The target is phage tail protein X from Bacillota, possibly one domain of it: MNNYDDYYDYETINGDTWDTISLDFYDDEGYSTEIMNENPKYIKVIIFDTGVKLKIPVIEEESKSTLPPWKRNDE

The starting binder is a nanobody, numbered sequentially along its chain: QVQLQESGGGLVQAGGSLRLSCAASGSTSGINLMGWYRQAPGKQRELVAVIVNGRPLYADSVKGRFTISRDNAKNTVYLQMDSLRPEDTAVYYCNAGKNLIRRDEYWGQGTQVTVSS

This is the structural model for those sequences.
Amino acid sequence: MNNYDDYYDYETINGDTWDTISLDFYDDEGYSTEIMNENPKYIKVIIFDTGVKLKIPVIEEESKSTLPPWKRNDE
Amino acid sequence: QVQLQESGGGLVQAGGSLRLSCAASGSTSGINLMGWYRQAPGKQRELVAVIVNGRPLYADSVKGRFTISRDNAKNTVYLQMDSLRPEDTAVYYCNAGKNLIRRDEYWGQGTQVTVSS
């Protein structure tokens, strides 16, 4: 069940975890649940082997208030 | 604050190769994601490939045929497109941002890729 409009295919490397993948793509481990929800076949995996194919969602956010003015007025 | 300029598009025979480039200028210090979308006439814009913090990701339709890379010193992303098919015909748009959370992203003007049979 897809909850997002856009996904990329990612192939894991040995030692990847849900948290490290989340950190690498979103700068925040807190999106690990979003990745898990899109990959229910692998929900019980703790540490990935090389070669597991995951769908990595592009996450939509609406706020632009976080950027200082010199970086464009928002992000 | 960031401008993206694509180049490298053109006309190529099916089975051929092209290499697209996209150079970022301006306030580029916060750009950790660069990549490509494409849009064929009458279709919605679709994902092609992205490189985020040095890690490449691909759409299913191009995996194994396209390779994305980035030269951090030049703030330039490249898309090597091999084994091109007529269905790869589209305008290819460069995209830049911070990460895979879509907010405050930048887009290029597009470069045409046409693959003839």
């Amino acid at each position: 069940m897809n909850n997002y409009d856009d996904y990329y295919d990612y192939e894991t490397i040995n030692g990847d975890t849900w948290d490290t993948i989340s950190l690498d793509f979103y700068d925040d481990e807190g999106y690990s649940t979003e990745i898990m929800n899109e990959n229910p076949k692998y929900i019980k995996v703790i540490i990935f082997d090389t070669g597991v194919k995951l769908k990595i969602p592009v996450i939509e956010e609406e706020s632009k208030s976080t950027l200082p003015p010199w970086k464009r007025n928002d992000e | 604050q960031v401008q993206l300029q694509e180049s490298g598009g053109g006309l190529v025979q099916a089975g051929g190769s092209l290499r697209l480039s996209c150079a970022a200028s301006g306030s580029t210090s916060g750009i950790n994601l660069m990549g490509w979308y494409r849009q064929a006439p009458g279709k919605q814009r679709e994902l092609v490939a992205v490189i985020v913090n040095g890690r490449p990701l691909y759409a299913d339709s191009v995996k194994g045929r396209f390779t994305i890379s980035r030269d951090n010193a030049k703030n330039t992303v490249y898309l090597q497109m091999d084994s091109l098919r007529p269905e790869d015909t589209a305008v290819y748009y460069c995209n830049a941002g911070k990460n895979l959370i879509r907010r405050d992203e930048y887009w290029g003007q597009g470069t045409q890729v046409t693959v003839s049979s």

All structures and binding outcomes here are computed predictions, not assay measurements.

Is predicted binding stronger or weaker when the binder has isoleucine in place of Val50, glutamine in place of Arg55 and glycine in place of Leu100? Much weaker than in the starting design, which remains the reference. In the reference, CDR2's Val50 rests on target Tyr8, while Arg55 hydrogen-bonds to target Tyr10 and forms a salt bridge with Asp24. CDR3's Leu100 nestles against target Tyr8, Phe25 and Tyr26. The candidate cannot be placed reliably, but losing both a charge and a hydrophobic anchor could explain the drop.

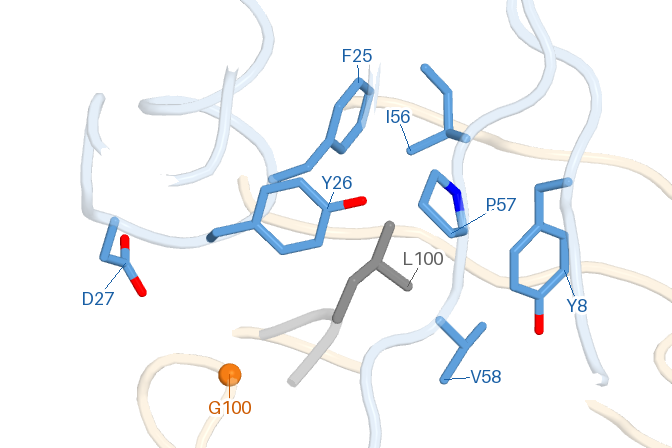
Glycine in place of Leu100, overlaid on the earlier pose near target Tyr8, Phe25 and Tyr26, with the old side chain gray, the new orange and target residues blue. Each close-up shows one of several predicted models, with close polar atoms joined by dashes; the text follows the consensus of the predictions, so the two can differ.

Is modelled binding better with asparagine in place of Ser29 and isoleucine in place of Asn99? No, it's worse. Ser29, in CDR1, has no lasting contact with the target. Asn99, in CDR3, hydrogen-bonds to target Asp27 and the backbone of Tyr26, which isoleucine's side chain cannot do. That makes position 99 the likelier cause, though the changes come together and the candidate's pose is uncertain.

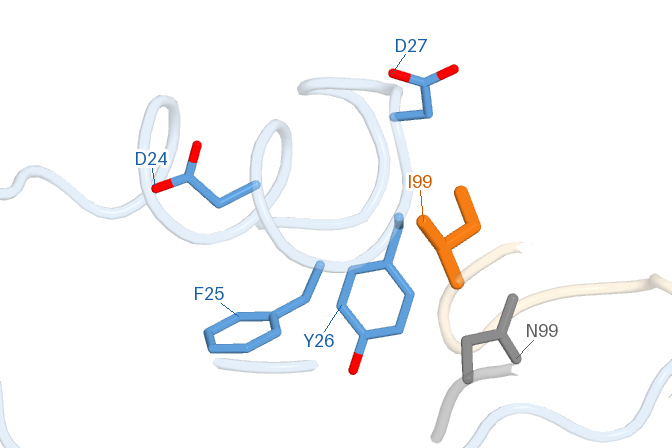
Isoleucine in place of Asn99, beside target Phe25, Tyr26 and Asp27.

Is predicted binding impaired by lysine in place of Asn99 alone? Yes, it is impaired, and no dependable pose emerges. A positive charge might seem a good partner for target Asp27, but lysine is long and flexible. The inference is that this spot needs asparagine's short amide to reach both Asp27 and the Tyr26 backbone.

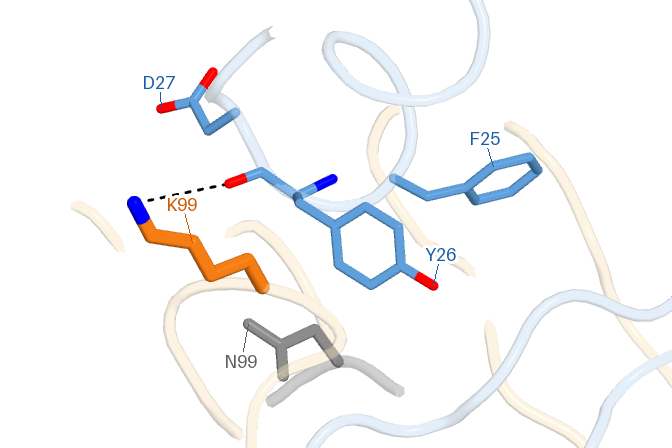
Lysine in place of Asn99, near target Tyr26 and Asp27.

If the binder carried aspartate in place of Ala59, would its predicted binding get stronger? No, it would stay about the same, so the change is not kept. This CDR2 alanine only grazes target Tyr8, and aspartate only grazes Tyr7 and Tyr8. The position seems peripheral enough to tolerate a charge.

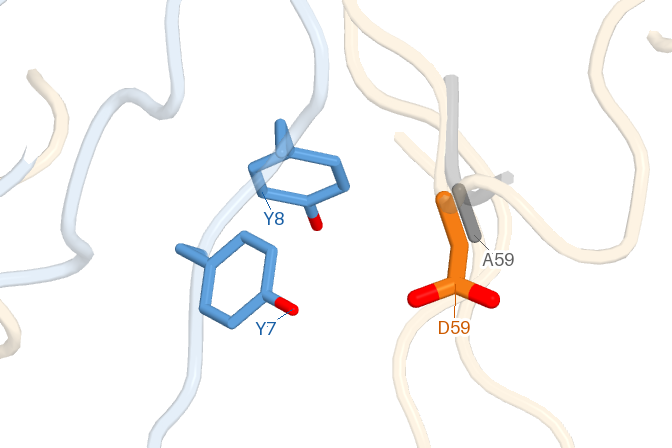
Aspartate in place of Ala59, with target Tyr7 and Tyr8.

So if I introduce threonine in place of Ser27, does computed binding go down? No, it holds steady. Neither residue at this CDR1 position keeps in contact with the target, so the extra methyl group presumably has nothing to act on. The reference keeps serine.

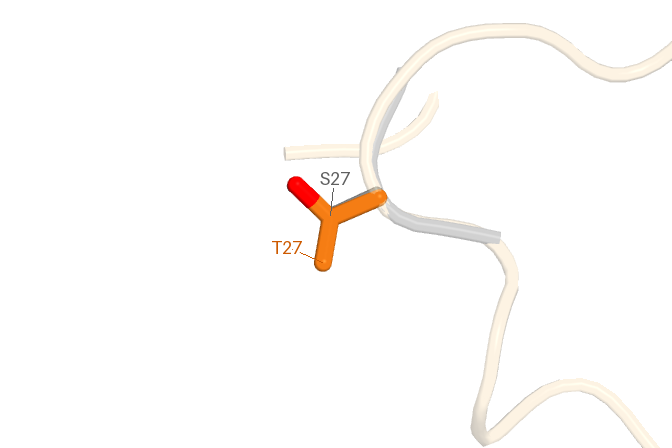
Threonine in place of Ser27, with the old binder overlaid on the new pose and no target residue close enough to draw.

If histidine went into the binder in place of Tyr58, would the modelled complex be more or less stable? About equally stable. Both residues at this CDR2 position make a backbone-to-backbone hydrogen bond with target Asp9, which needs no particular side chain. Elsewhere, binder Tyr37 and Arg45 settle against target Trp70, and Arg45 pairs with target Asp6, without net benefit. The reference stands.

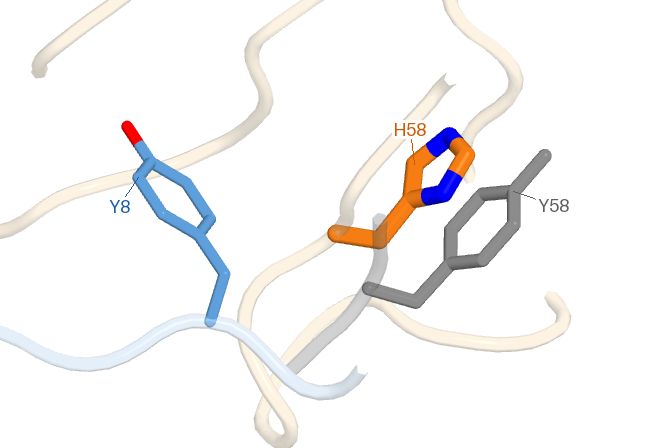
Histidine in place of Tyr58, near target Tyr8.

Which word fits predicted binding with proline in place of Lys98 and lysine in place of Arg103, stronger or weaker? Neither; it is about equal, and neither change is kept. Both sit in CDR3. Proline brushes target Asp27 as lightly as Lys98 does, while Lys103 lies more snugly against target Glu61 than arginine does. These edge contacts appear to count for little.

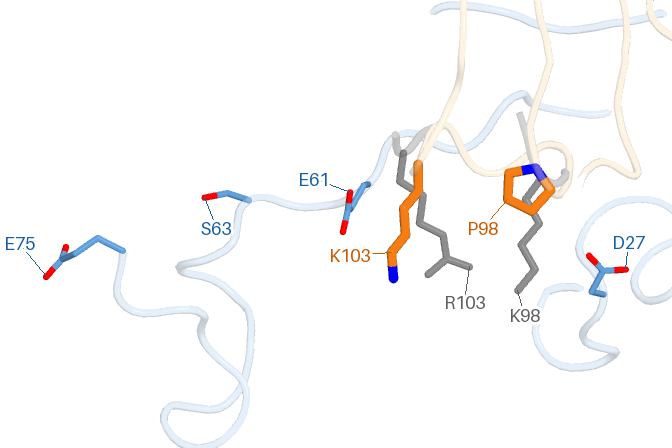
Proline in place of Lys98 and lysine in place of Arg103, with target Asp27 and Glu61.

Is computed binding better with lysine in place of Arg55, serine in place of Ile101 and glycine in place of Arg102? No, it's worse, and the candidate's placement is unresolved. Lysine keeps the charge at 55 but lacks arginine's broad hydrogen-bonding tip for target Tyr10 and Asp24. In CDR3, serine is too small to fill Ile101's place against target Tyr26, Tyr31, Ile59 and Glu61. Glycine removes the side chain that lies on target Val58 and pairs with Asp6 and Glu60. Any of these could contribute.

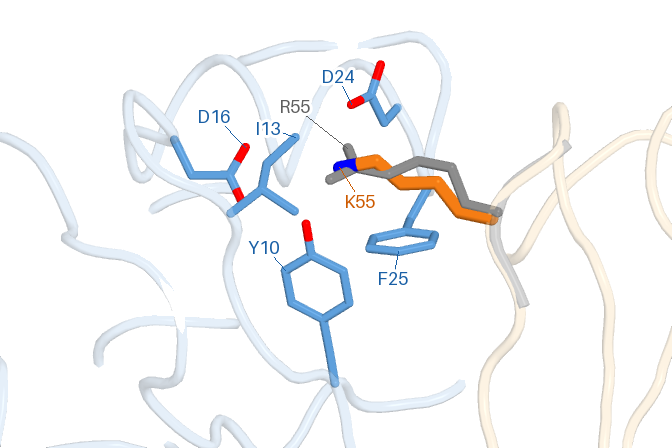
Lysine in place of Arg55, overlaid on the earlier pose near target Tyr10, Asp16 and Asp24.

Is predicted binding impaired by lysine in place of Asp104? No, it's preserved. This CDR3 aspartate sits near target Asp74, a like charge, whereas lysine finds no steady partner. Removing the apparent repulsion brings no gain, which suggests it costs little. The reference keeps aspartate.

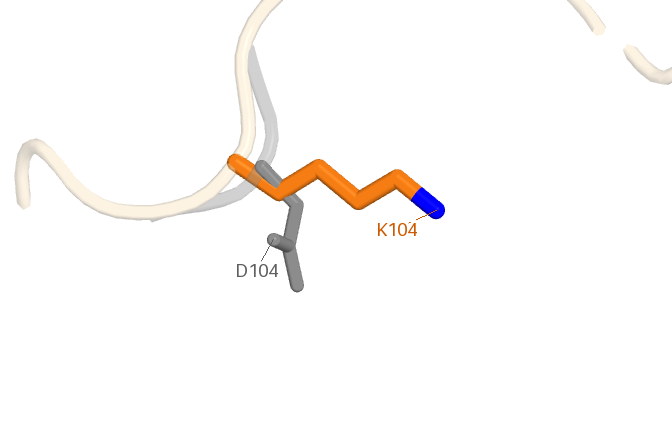
Lysine in place of Asp104, with the old binder overlaid on the new pose and no target residue within drawing range.

If the binder carried glutamate in place of Asp104, would its modelled binding get stronger? No, it would stay about the same. Glutamate skims target Ser63 instead of sitting by Asp74, and binder Arg45 gains a salt bridge with target Asp6. Since either charge is tolerated, position 104 seems to matter little. The reference is unchanged.

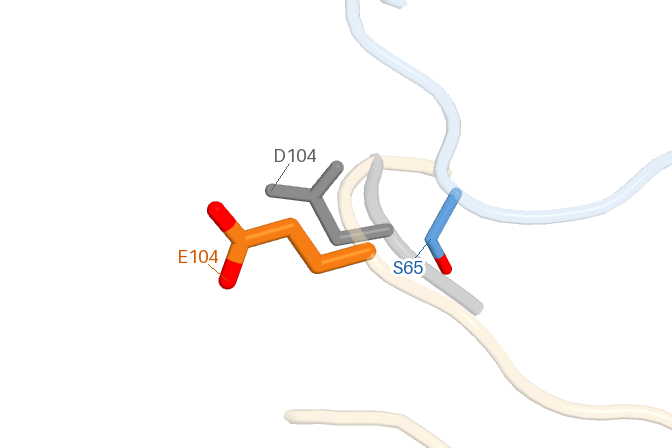
Glutamate in place of Asp104, near target Ser65, with the old binder overlaid on the new pose.

So if I introduce serine in place of Gly30, phenylalanine in place of Asn99 and serine in place of Ile101, does predicted binding go down? Yes, it drops sharply, leaving no trustworthy pose. Gly30, in CDR1, makes no regular target contact. Phenylalanine cannot supply Asn99's side-chain hydrogen bonds, and serine gives up Ile101's hydrophobic bulk. Both normally lean on target Tyr26, so disturbing them together is a plausible cause.

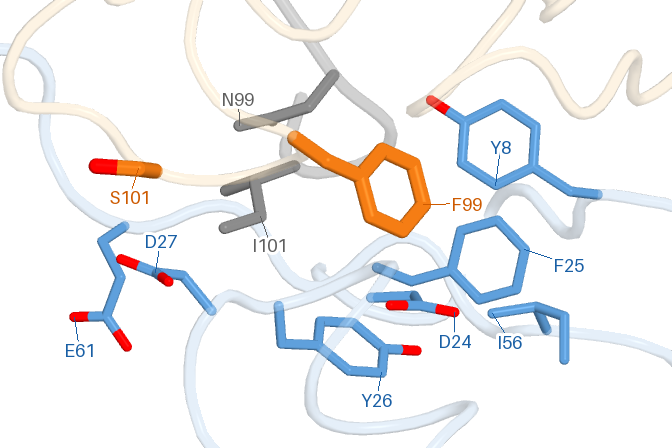
Phenylalanine in place of Asn99 and serine in place of Ile101, around target Tyr26, Asp27 and Glu61.

With arginine in place of Asn53, phenylalanine in place of Tyr58 and lysine in place of Arg103, would the modelled complex be more or less stable? More stable, and this candidate becomes the reference. In CDR2, Asn53 hardly reaches target Asp24 and Asp27, whereas arginine lies against Asp24 and forms a salt bridge with Asp27. Phe58 keeps the backbone bond to target Asp9, and Lys103 rests on target Glu61. A long, positive side chain suits the acidic patch, so Arg53 is the likeliest contributor, though it is not tested alone.

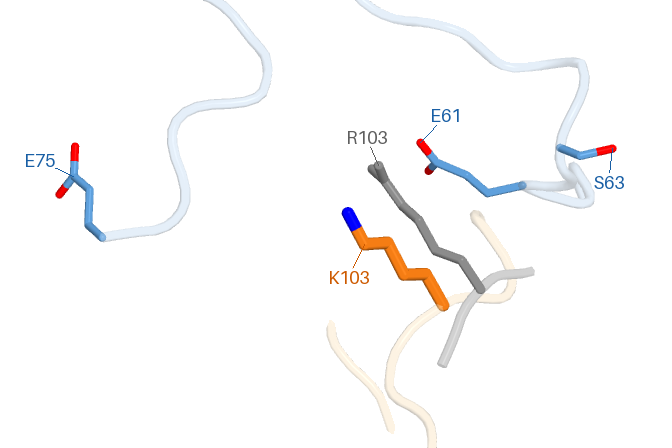
Lysine in place of Arg103, near target Glu61, Ser63 and Glu75.

Is predicted binding stronger or weaker with just glycine in place of Leu100? Much weaker than the new reference, with no settled pose. Leucine fills the space among target Tyr8, Phe25 and Tyr26, while its backbone hydrogen-bonds to the backbones of target Phe25 and Ile59. Glycine probably leaves that aromatic pocket empty and loosens the loop that presents those bonds.

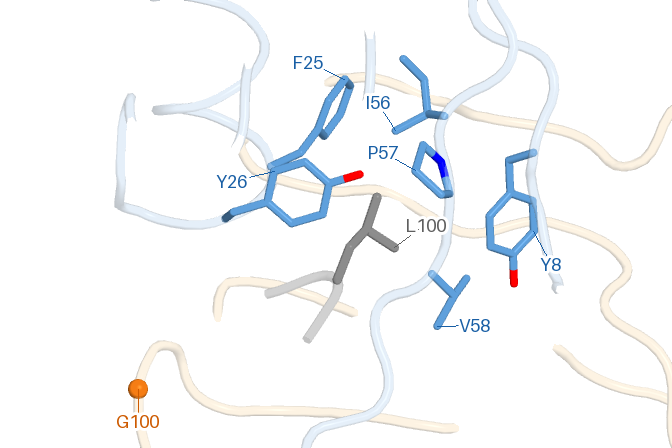
Glycine in place of Leu100, overlaid on the earlier pose among target Tyr8, Phe25, Tyr26 and Ile56.

Is modelled binding better with isoleucine in place of Leu100 and arginine in place of Lys103? No, it's worse, and the pose is in doubt. Arginine undoes the change that lies against target Glu61, but the starting design tolerates it, so suspicion falls on position 100. Isoleucine is as hydrophobic as leucine but branches next to the backbone, which may spoil the fit in the aromatic pocket.

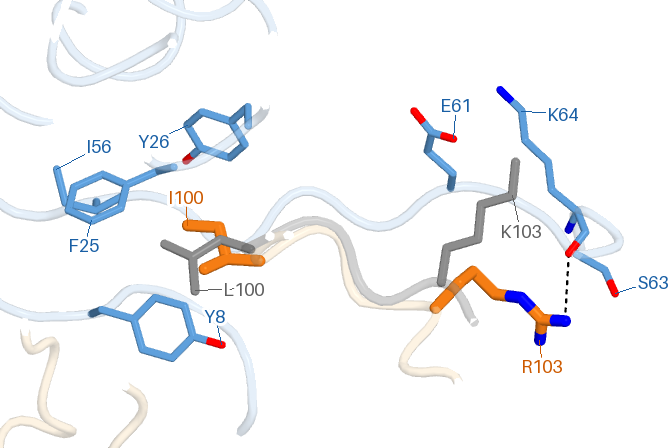
Isoleucine in place of Leu100 and arginine in place of Lys103, with target Tyr8, Phe25, Tyr26 and Glu61.

Is computed binding impaired by tyrosine in place of Arg53, methionine in place of Lys98 and isoleucine in place of Leu100? Yes, severely, and the candidate has no convincing placement. Tyrosine cannot keep Arg53's salt bridge to target Asp27, and methionine removes a positive charge that only brushes that same aspartate. These losses may compound a poor isoleucine fit at 100, but their shares cannot be separated.

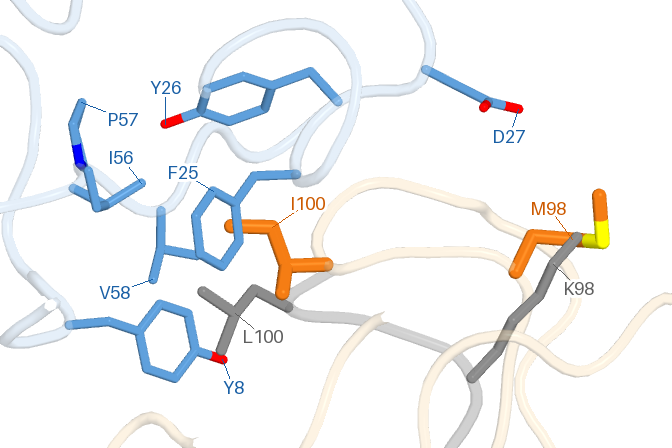
Isoleucine in place of Leu100 and methionine in place of Lys98, near target Tyr8, Phe25, Tyr26 and Asp27.

If the binder carried alanine in place of Leu57, would its predicted binding get stronger? Yes, much stronger, and this becomes the reference. In CDR2, leucine presses on target Tyr8, Tyr10 and Phe25; alanine keeps the tyrosine contacts but no longer reaches Phe25. Binder Arg55 now rests on target Ile21 and binder Asn99 on target Asp27, while framework Leu47 leaves target Tyr7. Leucine may crowd this aromatic surface, with alanine letting its neighbours seat better, though the contacts alone don't explain so large a gain.

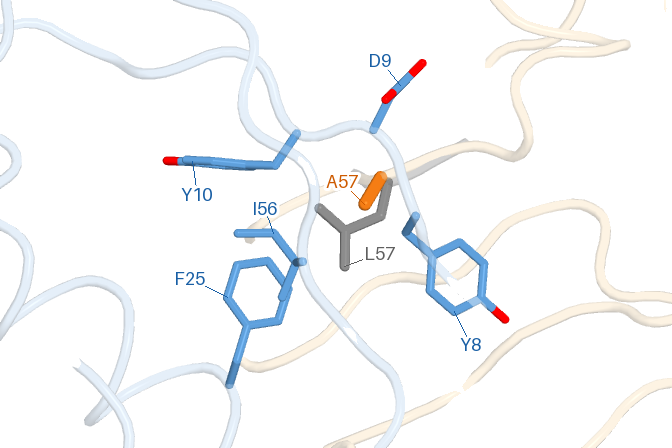
Alanine in place of Leu57, facing target Tyr8, Tyr10 and Phe25.

So if I introduce glutamine in place of Phe58 and leucine in place of Arg102, does modelled binding go down? No, it goes up, and both changes join the reference. Gln58 retains the backbone bond to target Asp9. Leu102 gives up salt bridges to target Asp6 and Glu60, yet still lies against Val58 and Glu60 and keeps the backbone bond to target Ile59. Leucine may suit Val58's nonpolar surface, but the contacts show no clear source for the gain, and neither change can take sole credit.

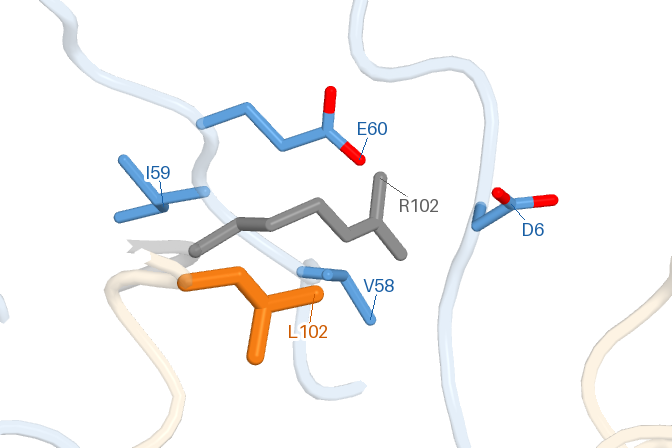
Leucine in place of Arg102, beside target Asp6, Val58, Ile59 and Glu60.

If leucine went into the binder in place of Val52, would the predicted complex be more or less stable? Far less stable, so valine stays. Both residues at this CDR2 position touch target Phe25, but the neighbours shift. Binder Arg55 loses its salt bridge to target Asp16 and its contact with Ile21. Binder Arg53 trades packing against target Asp24 for a hydrogen bond to its backbone, and Leu102 adds a backbone bond to target Glu61. The larger side chain likely pushes CDR2 out of position, at a cost the new bonds don't cover.

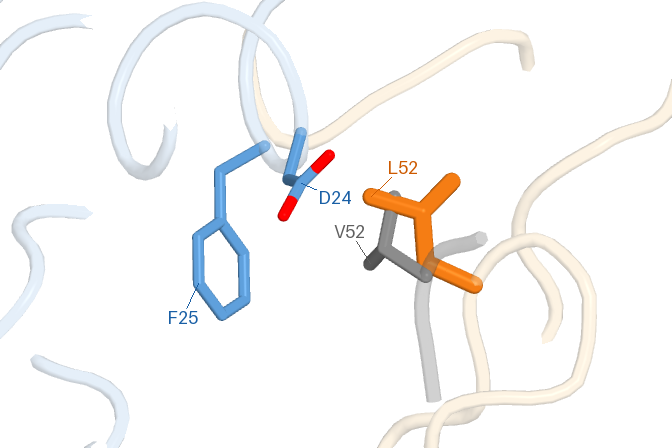
Leucine in place of Val52, beside target Asp24 and Phe25.

The best design overall carries Arg53, Ala57, Gln58, Leu102 and Lys103. Its interface is modelled with confidence, and it is predicted to bind far better than the starting design.

Its sequence is: QVQLQESGGGLVQAGGSLRLSCAASGSTSGINLMGWYRQAPGKQRELVAVIVRGRPAQADSVKGRFTISRDNAKNTVYLQMDSLRPEDTAVYYCNAGKNLILKDEYWGQGTQVTVSS

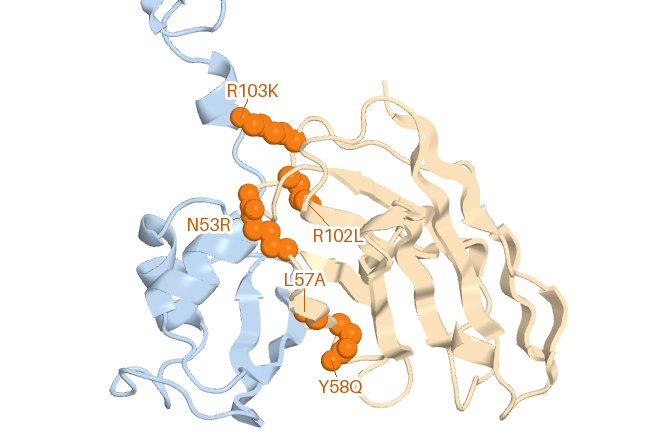
The whole final complex, with the target pale blue, the binder pale orange and side chains that differ from the start as orange spheres.

The predictions favor a binder that fits closely around the target's aromatic patch of Tyr8, Tyr10, Phe25 and Tyr26. In CDR3, that means leucine at 100, flanked by asparagine at 99 to hydrogen-bond with the target's Tyr26 backbone and Asp27. Isoleucine at 101 and leucine at 102 cover the target loop from Val58 to Glu61, though neither is tested alone.

In CDR2, the predictions favor compact hydrophobic residues, valine at 52 and alanine at 57, with Val50 and framework Leu47 also resting on target Tyr8. Arginines at 53 and 55 appear well suited to target Asp16, Asp24 and Asp27, although that evidence comes from combined changes. Position 58 binds through its backbone and accepts varied side chains.

The changes to avoid are glycine and probably isoleucine at 100, lysine or hydrophobic replacements at 99, and leucine at 52 or 57. The changes tried at binder positions 27, 59 and 104 make little predicted difference. Although this target is acidic, extra positive charge seems to help only where it can reach a partner without disturbing the close fit.